# Shaping an antibody Fv against a bacterial hemin receptor

The target is a hemin receptor from unclassified Betaproteobacteria, or possibly one domain of it. Its binding site is mostly helical, with adjoining loops, and mixes charged side chains with hydrophobic patches.

Target sequence: MTPEQIDLVQRTWRAVLPVGDTAAELFYGKLFSLDPEVRRLFKNDMVDQGRNLTAMISVAVGALAKPERIRLAVRQLGERHAAYGVERRHFELVGVALIWTLEKCLGEAFTPDVKDAWRATYVFLTEAMLIGA

Starting Fv: VH: EVQLVQSGAEVKKPGESLRISCKGSGYTFTYNFIEWVRQMPGKGLEWMGDILVDESFETYSPSFQGHVTISADKSISTAYLQWSSLKASDTAMYYCARERDPTPPGFEYWGQGTLVTVSS VL: DIVMTQTPLSLPVTPGEPASISCKSSQSLFNKRRKKSLLTWYLQKPGQSPQLLIYWESNRASGVPDRFSGSGSGTDFTLKISRVEAEDVGVYYCQNQYTLFGTFGQGTKLEIK

Predicted structure:
């Protein structure tokens, strides 16, 4: 990721945070519409899942420029996904739902450059979780 | 019956653009991922990337990022693979494929392949 | 990226004899929910598109003869053919289905000698 892409992601995430509960509802709603079986991977209250998702993304986004800080968070995320048994197609669908949610939350601020930066962020985070780096 | 039908063989010169297609039919699946796979002459299979056709959401292999464009037209259930400027090294067989829905994973359905020849 | 390494690259066999193909991944492909590694095997017969043989390390795809079997240990995988037949000629590929980048092994060409 370029420094410009990291900046775009951090700024736009800051814009989403005030509506984080709504963003989480949109995300899980889209995700489950893409694949209803994914619901089994999220066992608990949707409100708790939304808060956990927002917190994890905030940690990851805040650490994009500081690899040493992201190393611990990525390892913990990877261990949790291994415990839930997430598969390749599930991560792809998560990416679709994430990008769709950001578009809905950001509206006109979701430019092509912002979309590309978030795709790169999603790929980086997903690979780090699956590879355990 | 699930079918993936690819566009016909292409003979091109270096520097020319090209778009090849993969049209899917015969399925009512939850989601419509199309995978692209390259096979250079006498070589093995290389995963290039995929696209969720209905959402036009693509993922690229790092080896192919920035070298090709994957796109889709959901109204006709078609995925595309495109080059803006072909090189001789792009000479290969290109397959599209998809996984079975809902399970198991793995590319169960394959197109017939599109041979792309790039030579002066 | 996960690197998938196959051995041997070429495997001449006599009909009726067993064959064994190895695939190694640079990291574990084990999935706790499935209790299997997310590793697939394909056969590409001469002049044909690839066909799925094995999914989830050891499960045979529909229509695949029971002389084909898969096994593994998360990073080390084996495809076995108990009695090779002439129709088994082609190139065998393993594929990582664990990460976003579904990387293939370089292939093992099975030939009748």
């Amino acid at each position: 990721m370029t420094p410009e892409q990291i900046d775009l992601v951090q700024r736009t995430w800051r814009a989403v945070l005030p509506v984080g509960d709504t963003a989480a509802e949109l995300f899980y709603g889209k995700l489950f519409s893409l694949d209803p079986e994914v619901r089994r991977l999220f066992k608990n209250d949707m409100v708790d899942q939304g808060r956990n998702l927002t917190a994890m993304i905030s940690v990851a986004v805040g650490a994009l420029a500081k690899p040493e800080r992201i190393r611990l968070a990525v390892r913990q995320l990877g261990e949790r996904h291994a415990a839930y048994g997430v598969e390749r197609r599930h991560f792809e669908l998560v990416g679709v739902a994430l990008i769709w949610t950001l578009e809905k939350c950001l509206g006109e601020a979701f430019t092509p450059d912002v979309k590309d930066a978030w795709r790169a962020t999603y790929v980086f985070l997903t690979e780090a979780m699956l590879i355990g780096a | 019956e699930v079918q993936l039908v690819q566009s016909g063989a292409e003979v091109k010169k270096p520097g020319e653009s090209l778009r090849i297609s993969c049209k899917g039919s015969g399925y009512t699946f939850t989601y419509n991922f199309i995978e692209w796979v390259r096979q250079m002459p006498g070589k093995g299979l290389e995963w290039m990337g995929d696209i969720l056709v209905d959402e036009s959401f693509e993922t690229y292999s790092p080896s192919f990022q920035g070298h090709v464009t994957i796109s889709a037209d959901k109204s006709i259930s078609t995925a595309y693979l495109q080059w803006s400027s072909l090189k001789a090294s792009d000479t290969a067989m290109y397959y599209c494929a998809r996984e079975r829905d809902p399970t198991p994973p793995g590319f169960e359905y394959w197109g017939q392949g599109t041979l792309v020849t790039v030579s002066s | 990226d996960i690197v998938m390494t196959q051995t041997p690259l070429s495997l001449p066999v006599t009909p009726g004899e067993p064959a064994s193909i190895s695939c190694k991944s640079s990291q574990s492909l084990f999935n706790k929910r499935r209790k299997k590694s997310l590793l697939t095997w394909y056969l590409q017969k001469p002049g044909q598109s690839p066909q799925l043989l094995i999914y989830w390390e050891s499960n045979r795809a529909s229509g695949v003869p029971d002389r084909f079997s898969g096994s593994g240990s998360g990073t080390d995988f084996t495809l076995k053919i108990s009695r090779v037949e002439a129709e088994d000629v082609g190139v065998y590929y393993c594929q990582n289905q664990y990460t976003l980048f579904g990387t293939f092994g370089q292939g093992t060409k099975l030939e009748i000698k």

All structures and binding effects described here are computed predictions rather than measurements. The prefixes H: and L: mark the binder's heavy and light chains, and target residues have no prefix. Numbering is sequential along each chain.

## The loops around R88 and R89

Design 1 combines H:P102L/L:Y98K, in CDR-H3 and CDR-L3, and is predicted to be strongly deleterious. In the starting Fv, the backbone of H:P102 hydrogen-bonds to R89, and L:Y98 rests against L130. The variant cannot be placed reliably on the target. Losing proline may loosen the loop, and lysine may suit a hydrophobic neighbour poorly, but the two effects cannot be separated. The start remains the running best.

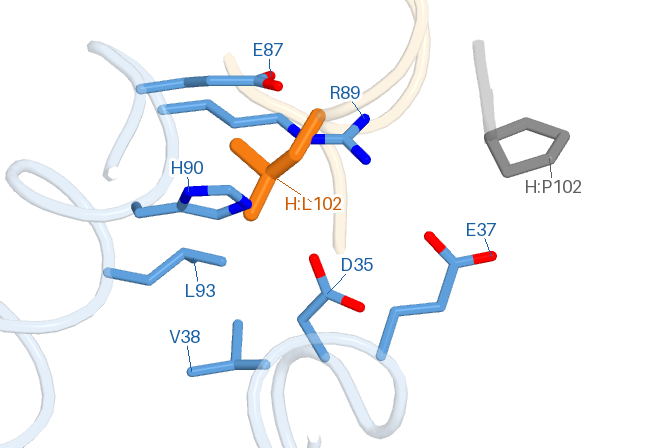
H:P102L overlaid on the earlier pose near E87, R89 and H90, with the old side chain gray, the new one orange and target residues blue. Throughout, dashed lines are the polar contacts of just the one model drawn; a bond that most other predictions lack is treated as absent in the text.

Design 2 makes H:D50T/H:F107Y, and predicted affinity falls steeply. H:D50 in CDR-H2 forms a salt bridge with R88, close to the like-charged E92, while H:F107 in CDR-H3 only grazes R88. No dependable complex emerges for the variant. Removing the charge or adding a hydroxyl could each disturb the surroundings of R88, and neither edit is kept.

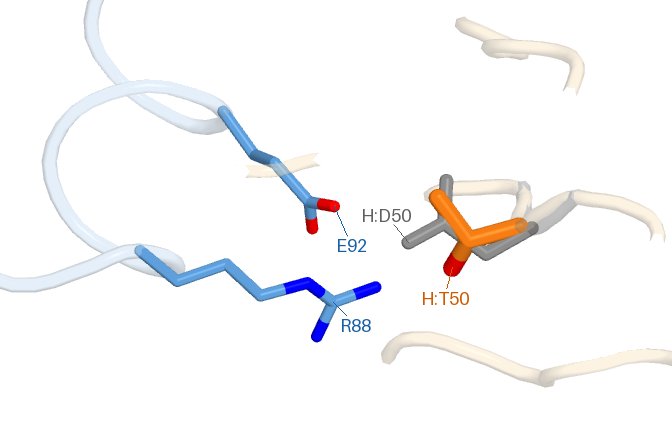
H:D50T overlaid on the earlier pose beside R88 and E92.

## The heavy chain along the R88–I99 helix

Design 3, H:L52K in CDR-H2, is expected to be a much stronger binder. The leucine lies against V96, whereas the lysine lies against L93. Elsewhere, H:E58 gains a backbone hydrogen bond to R119, and H:Y31 loses contact with D35. Lysine makes no salt bridge here, so its long, flexible chain may simply let the loop settle better. This design becomes the running best.

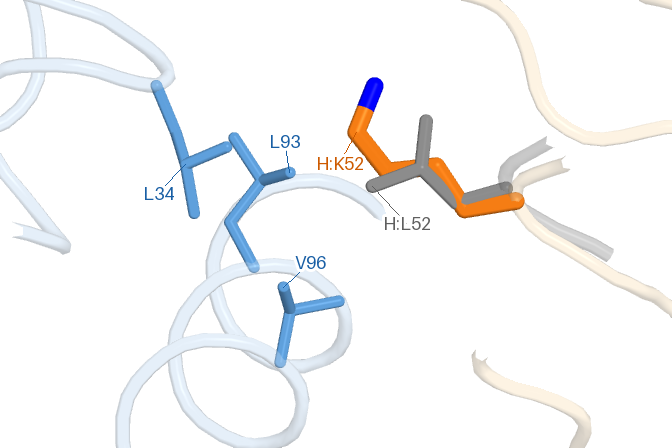
H:L52K with target residues L34, L93 and V96.

Design 4 adds H:E35V in CDR-H1 and is predicted to be neutral. The glutamate's salt bridge to R88 disappears, and valine makes no lasting target contact. R88 also loses its bridge to H:D50 and its hydrogen bonds with the backbones of L:T99 and L:L100, while gaining one with L:Q97. That new bond may compensate in part, but the contacts do not explain why so much change costs so little. The edit is not carried forward.

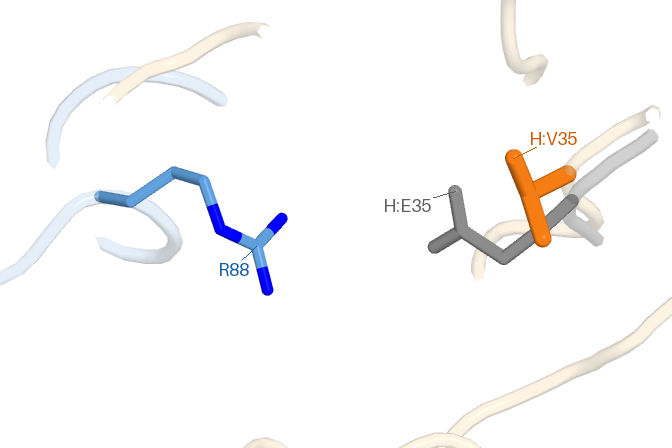
H:E35V next to R88.

In design 5, H:F57L in CDR-H2 is predicted to impair binding severely. The phenylalanine covers a patch formed by G95, V96, I99 and Y122, and with leucine the Fv's position becomes uncertain. Hydrophobicity alone seems insufficient: a broad, flat ring probably fills the space over the glycine better than a smaller, branched chain. H:F57 stays.

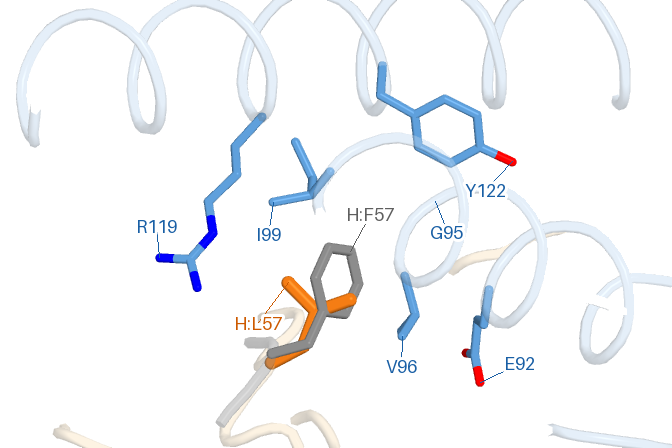
H:F57L facing G95, V96, I99 and Y122.

Design 6 carries H:F33Y in CDR-H1, and predicted affinity falls. The phenylalanine contacts E92. Tyrosine keeps that contact and adds R89, while L:R33 gains a salt bridge to E37. These additions do not account for the decline, though the cost of partly burying a hydroxyl might. The running best is unchanged.

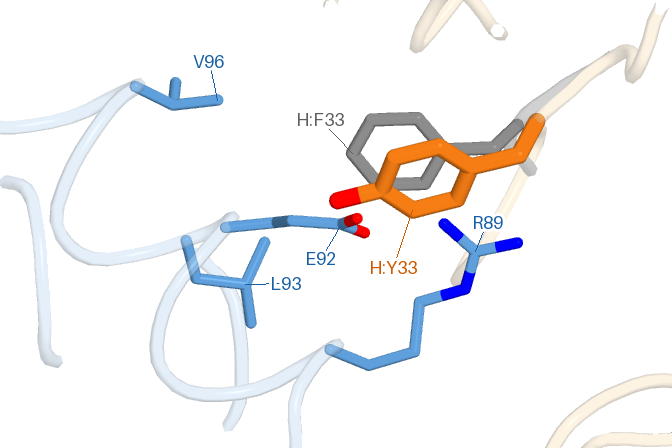
H:F33Y among R89, E92, L93 and V96.

## Both chains around G85–R89

Design 7 pairs H:D50E/L:G102L and is predicted to be beneficial. H:E50 preserves the aspartate's salt bridge to R88 and remains near E92. In CDR-L3, L:G102 has no persistent target contact, but leucine reaches R88, which meanwhile loses its bridge to H:E35. Arginine offers nonpolar surface as well as charge, so the added packing may help, although this design alone cannot apportion the credit. Both edits join H:L52K in the running best.

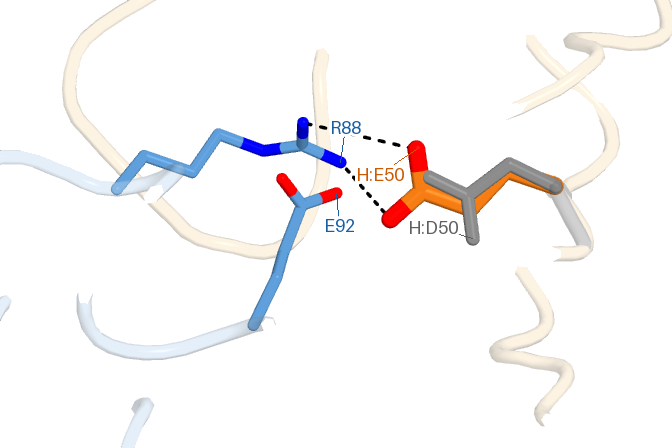
H:D50E alongside R88 and E92.

Design 8, H:E58Q/L:N31L, is expected to be a far weaker binder. H:E58 in CDR-H2 lies along R119 and forms a salt bridge with it. L:N31 in CDR-L1 touches G85 and hydrogen-bonds to its backbone. Glutamine lacks the charge for the first interaction, and leucine lacks the polar group for the second. Either loss could matter, but the variant has no trustworthy bound structure to inspect. Both edits are dropped.

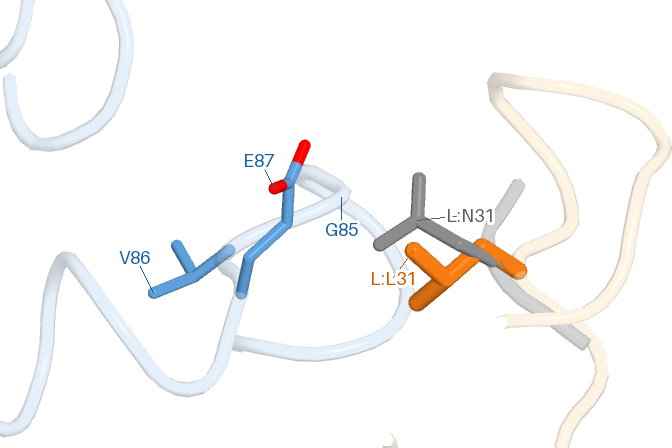
L:N31L overlaid on the earlier pose by G85, V86 and E87.

Design 9 introduces L:R33N in CDR-L1, which is predicted to impair binding. Although near the positive R89, the arginine contacts L41 and G85, hydrogen-bonds to the G85 backbone and forms a salt bridge with E87. Asparagine retains only the packing against G85, and nearby L:N31 loses its hold on that residue. A short, neutral side chain apparently cannot sustain this network, so L:R33 is retained.

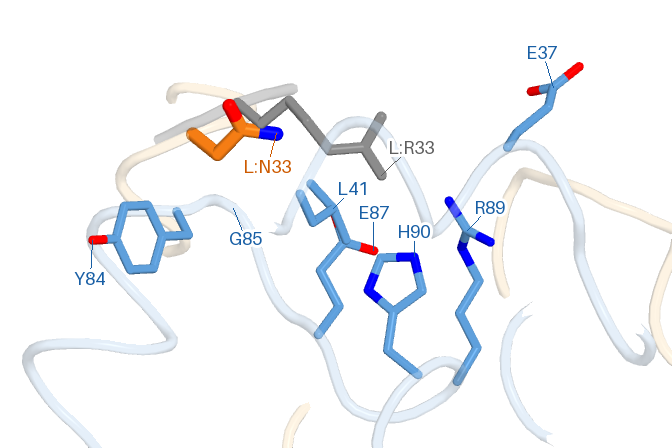
L:R33N near L41, G85, E87 and R89.

With design 10, H:T103I in CDR-H3, predicted affinity falls sharply. The threonine only brushes R89, yet the isoleucine variant finds no convincing placement. So slight a contact explains little; extra hydrophobic bulk may crowd or reshape the loop. The edit is discarded.

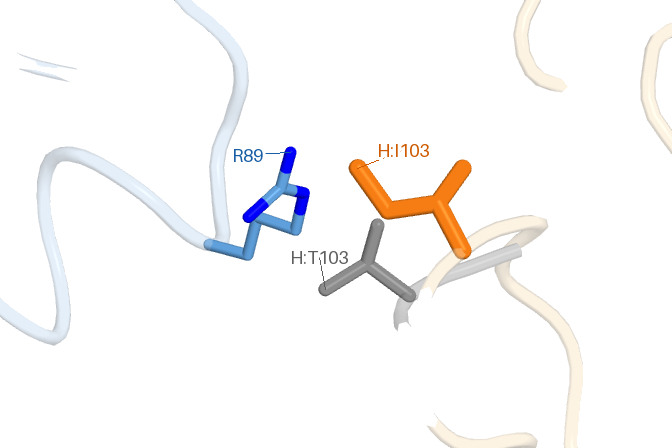
H:T103I overlaid on the earlier pose next to R89.

Design 11 restores the starting aspartate through H:E50D and is predicted to be neutral. Both acids bridge to R88 and sit near E92, although the reversion relieves a close approach between H:E35 and E92. Side-chain length seems to matter little between these two, which points to L:G102L as the likely source of the gain in design 7. The running best keeps H:E50.

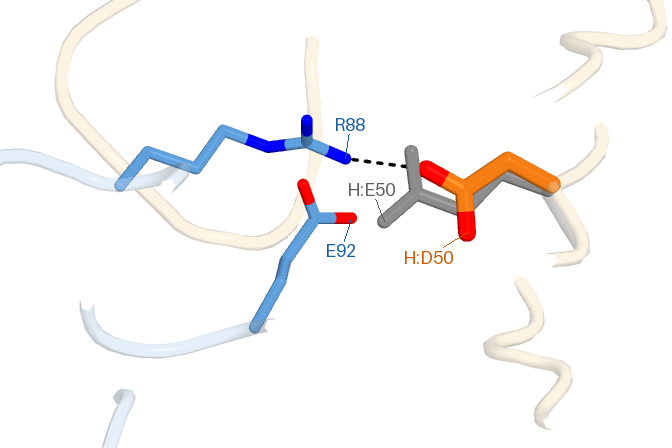
H:E50D with R88 and E92.

Design 12 combines L:R33F/L:L102Y and is predicted to be highly deleterious. Phenylalanine cannot reproduce the arginine's polar bonds to G85 and E87, and tyrosine may be too large where leucine meets R88. The variant's binding mode is unresolved, so either explanation remains possible. Neither edit goes forward.

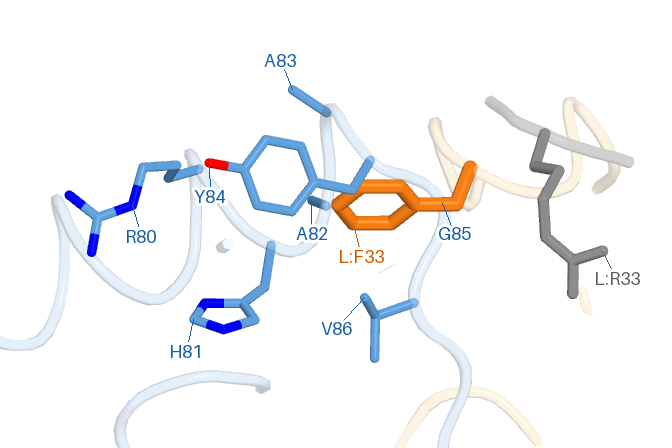
L:R33F overlaid on the earlier pose near the target segment from R80 to V86.

Design 13 makes H:T103G, and predicted affinity is essentially unchanged. Glycine, like threonine, has only marginal contact with R89. Read alongside design 10, this suggests that the threonine hydroxyl is dispensable and that isoleucine's difficulty comes from its added nonpolar bulk. H:T103 stays in the running best.

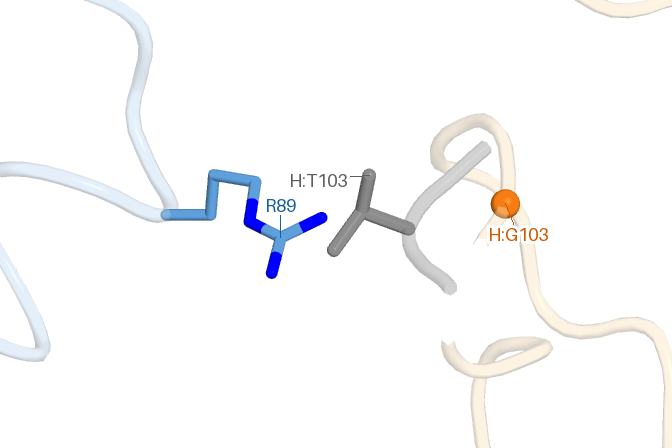
H:T103G beside R89.

## CDR-H2 and CDR-L1 on either side of the site

Design 14, H:F57A/L:L38D, is predicted to impair binding greatly. Alanine removes the ring covering G95, V96, I99 and Y122. In CDR-L1, aspartate puts a negative charge where L:L38 skims the acidic E87. No reliable arrangement of the complex results. Design 5 suggests that losing the ring could be enough, though charge repulsion may contribute. The pair is set aside.

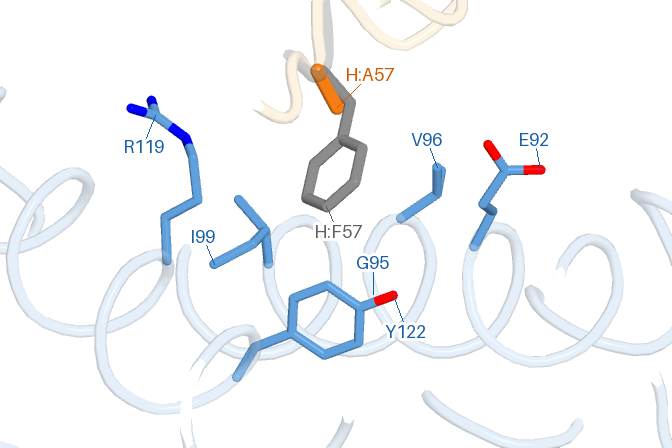
H:F57A overlaid on the earlier pose against G95, V96, I99 and Y122.

Design 15 carries L:R33T and is expected to be a weaker binder. Threonine still touches G85 but gives up the arginine's contact with L41, its hydrogen bond to G85 and its bridge to E87. L:N31 again lets go of G85, while the backbone of L:F101 gains a hydrogen bond to E127. The resemblance to design 9 supports a need for reach and positive charge here, and the edit is not kept.

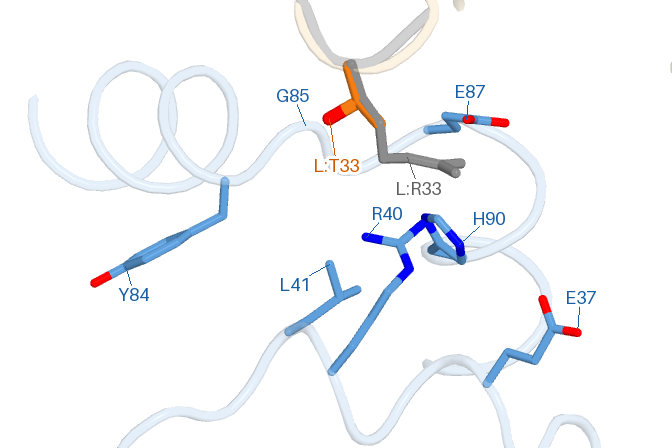
L:R33T near L41, Y84, G85 and E87.

## The interface as a whole

The best overall is design 7, which carries H:D50E/H:L52K/L:G102L relative to the start. It is expected to be a much stronger binder than the starting Fv, and its interface is modelled with moderate confidence.

Final Fv: VH: EVQLVQSGAEVKKPGESLRISCKGSGYTFTYNFIEWVRQMPGKGLEWMGEIKVDESFETYSPSFQGHVTISADKSISTAYLQWSSLKASDTAMYYCARERDPTPPGFEYWGQGTLVTVSS VL: DIVMTQTPLSLPVTPGEPASISCKSSQSLFNKRRKKSLLTWYLQKPGQSPQLLIYWESNRASGVPDRFSGSGSGTDFTLKISRVEAEDVGVYYCQNQYTLFLTFGQGTKLEIK

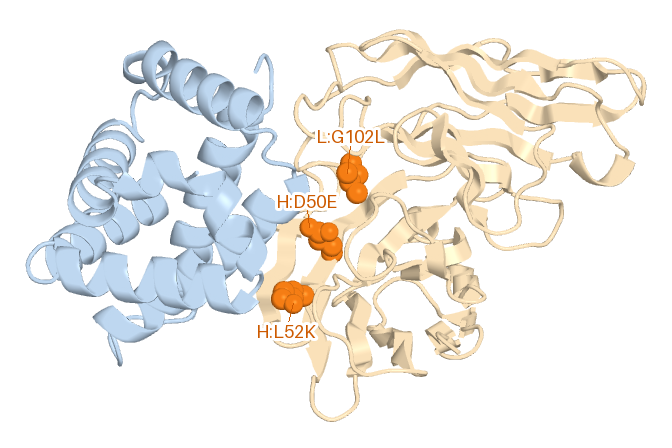
The final complex, with the target pale blue, the binder pale orange and the side chains of H:E50, H:K52 and L:L102 as orange spheres.

The predictions favor a binder with an aromatic ring at H:57, over G95, V96, I99 and Y122, and an arginine at L:33, spanning L41, G85 and E87. They strongly prefer lysine to leucine at H:52, perhaps for an indirect reason, since that lysine has no steady target contact in the final complex.

Around R88, they favor leucine at L:102 and accept either acid at H:50, while the salt bridge from H:E35 appears dispensable. The charge pair between H:E58 and R119, the hydrogen bond from L:N31 to G85 and the proline at H:102 look worth preserving, though the evidence comes only from paired edits.

The changes to avoid, on these predictions, are smaller side chains at H:57, short neutral ones at L:33, tyrosine at H:33 and added hydrophobic bulk at H:103, where threonine and glycine do about equally well.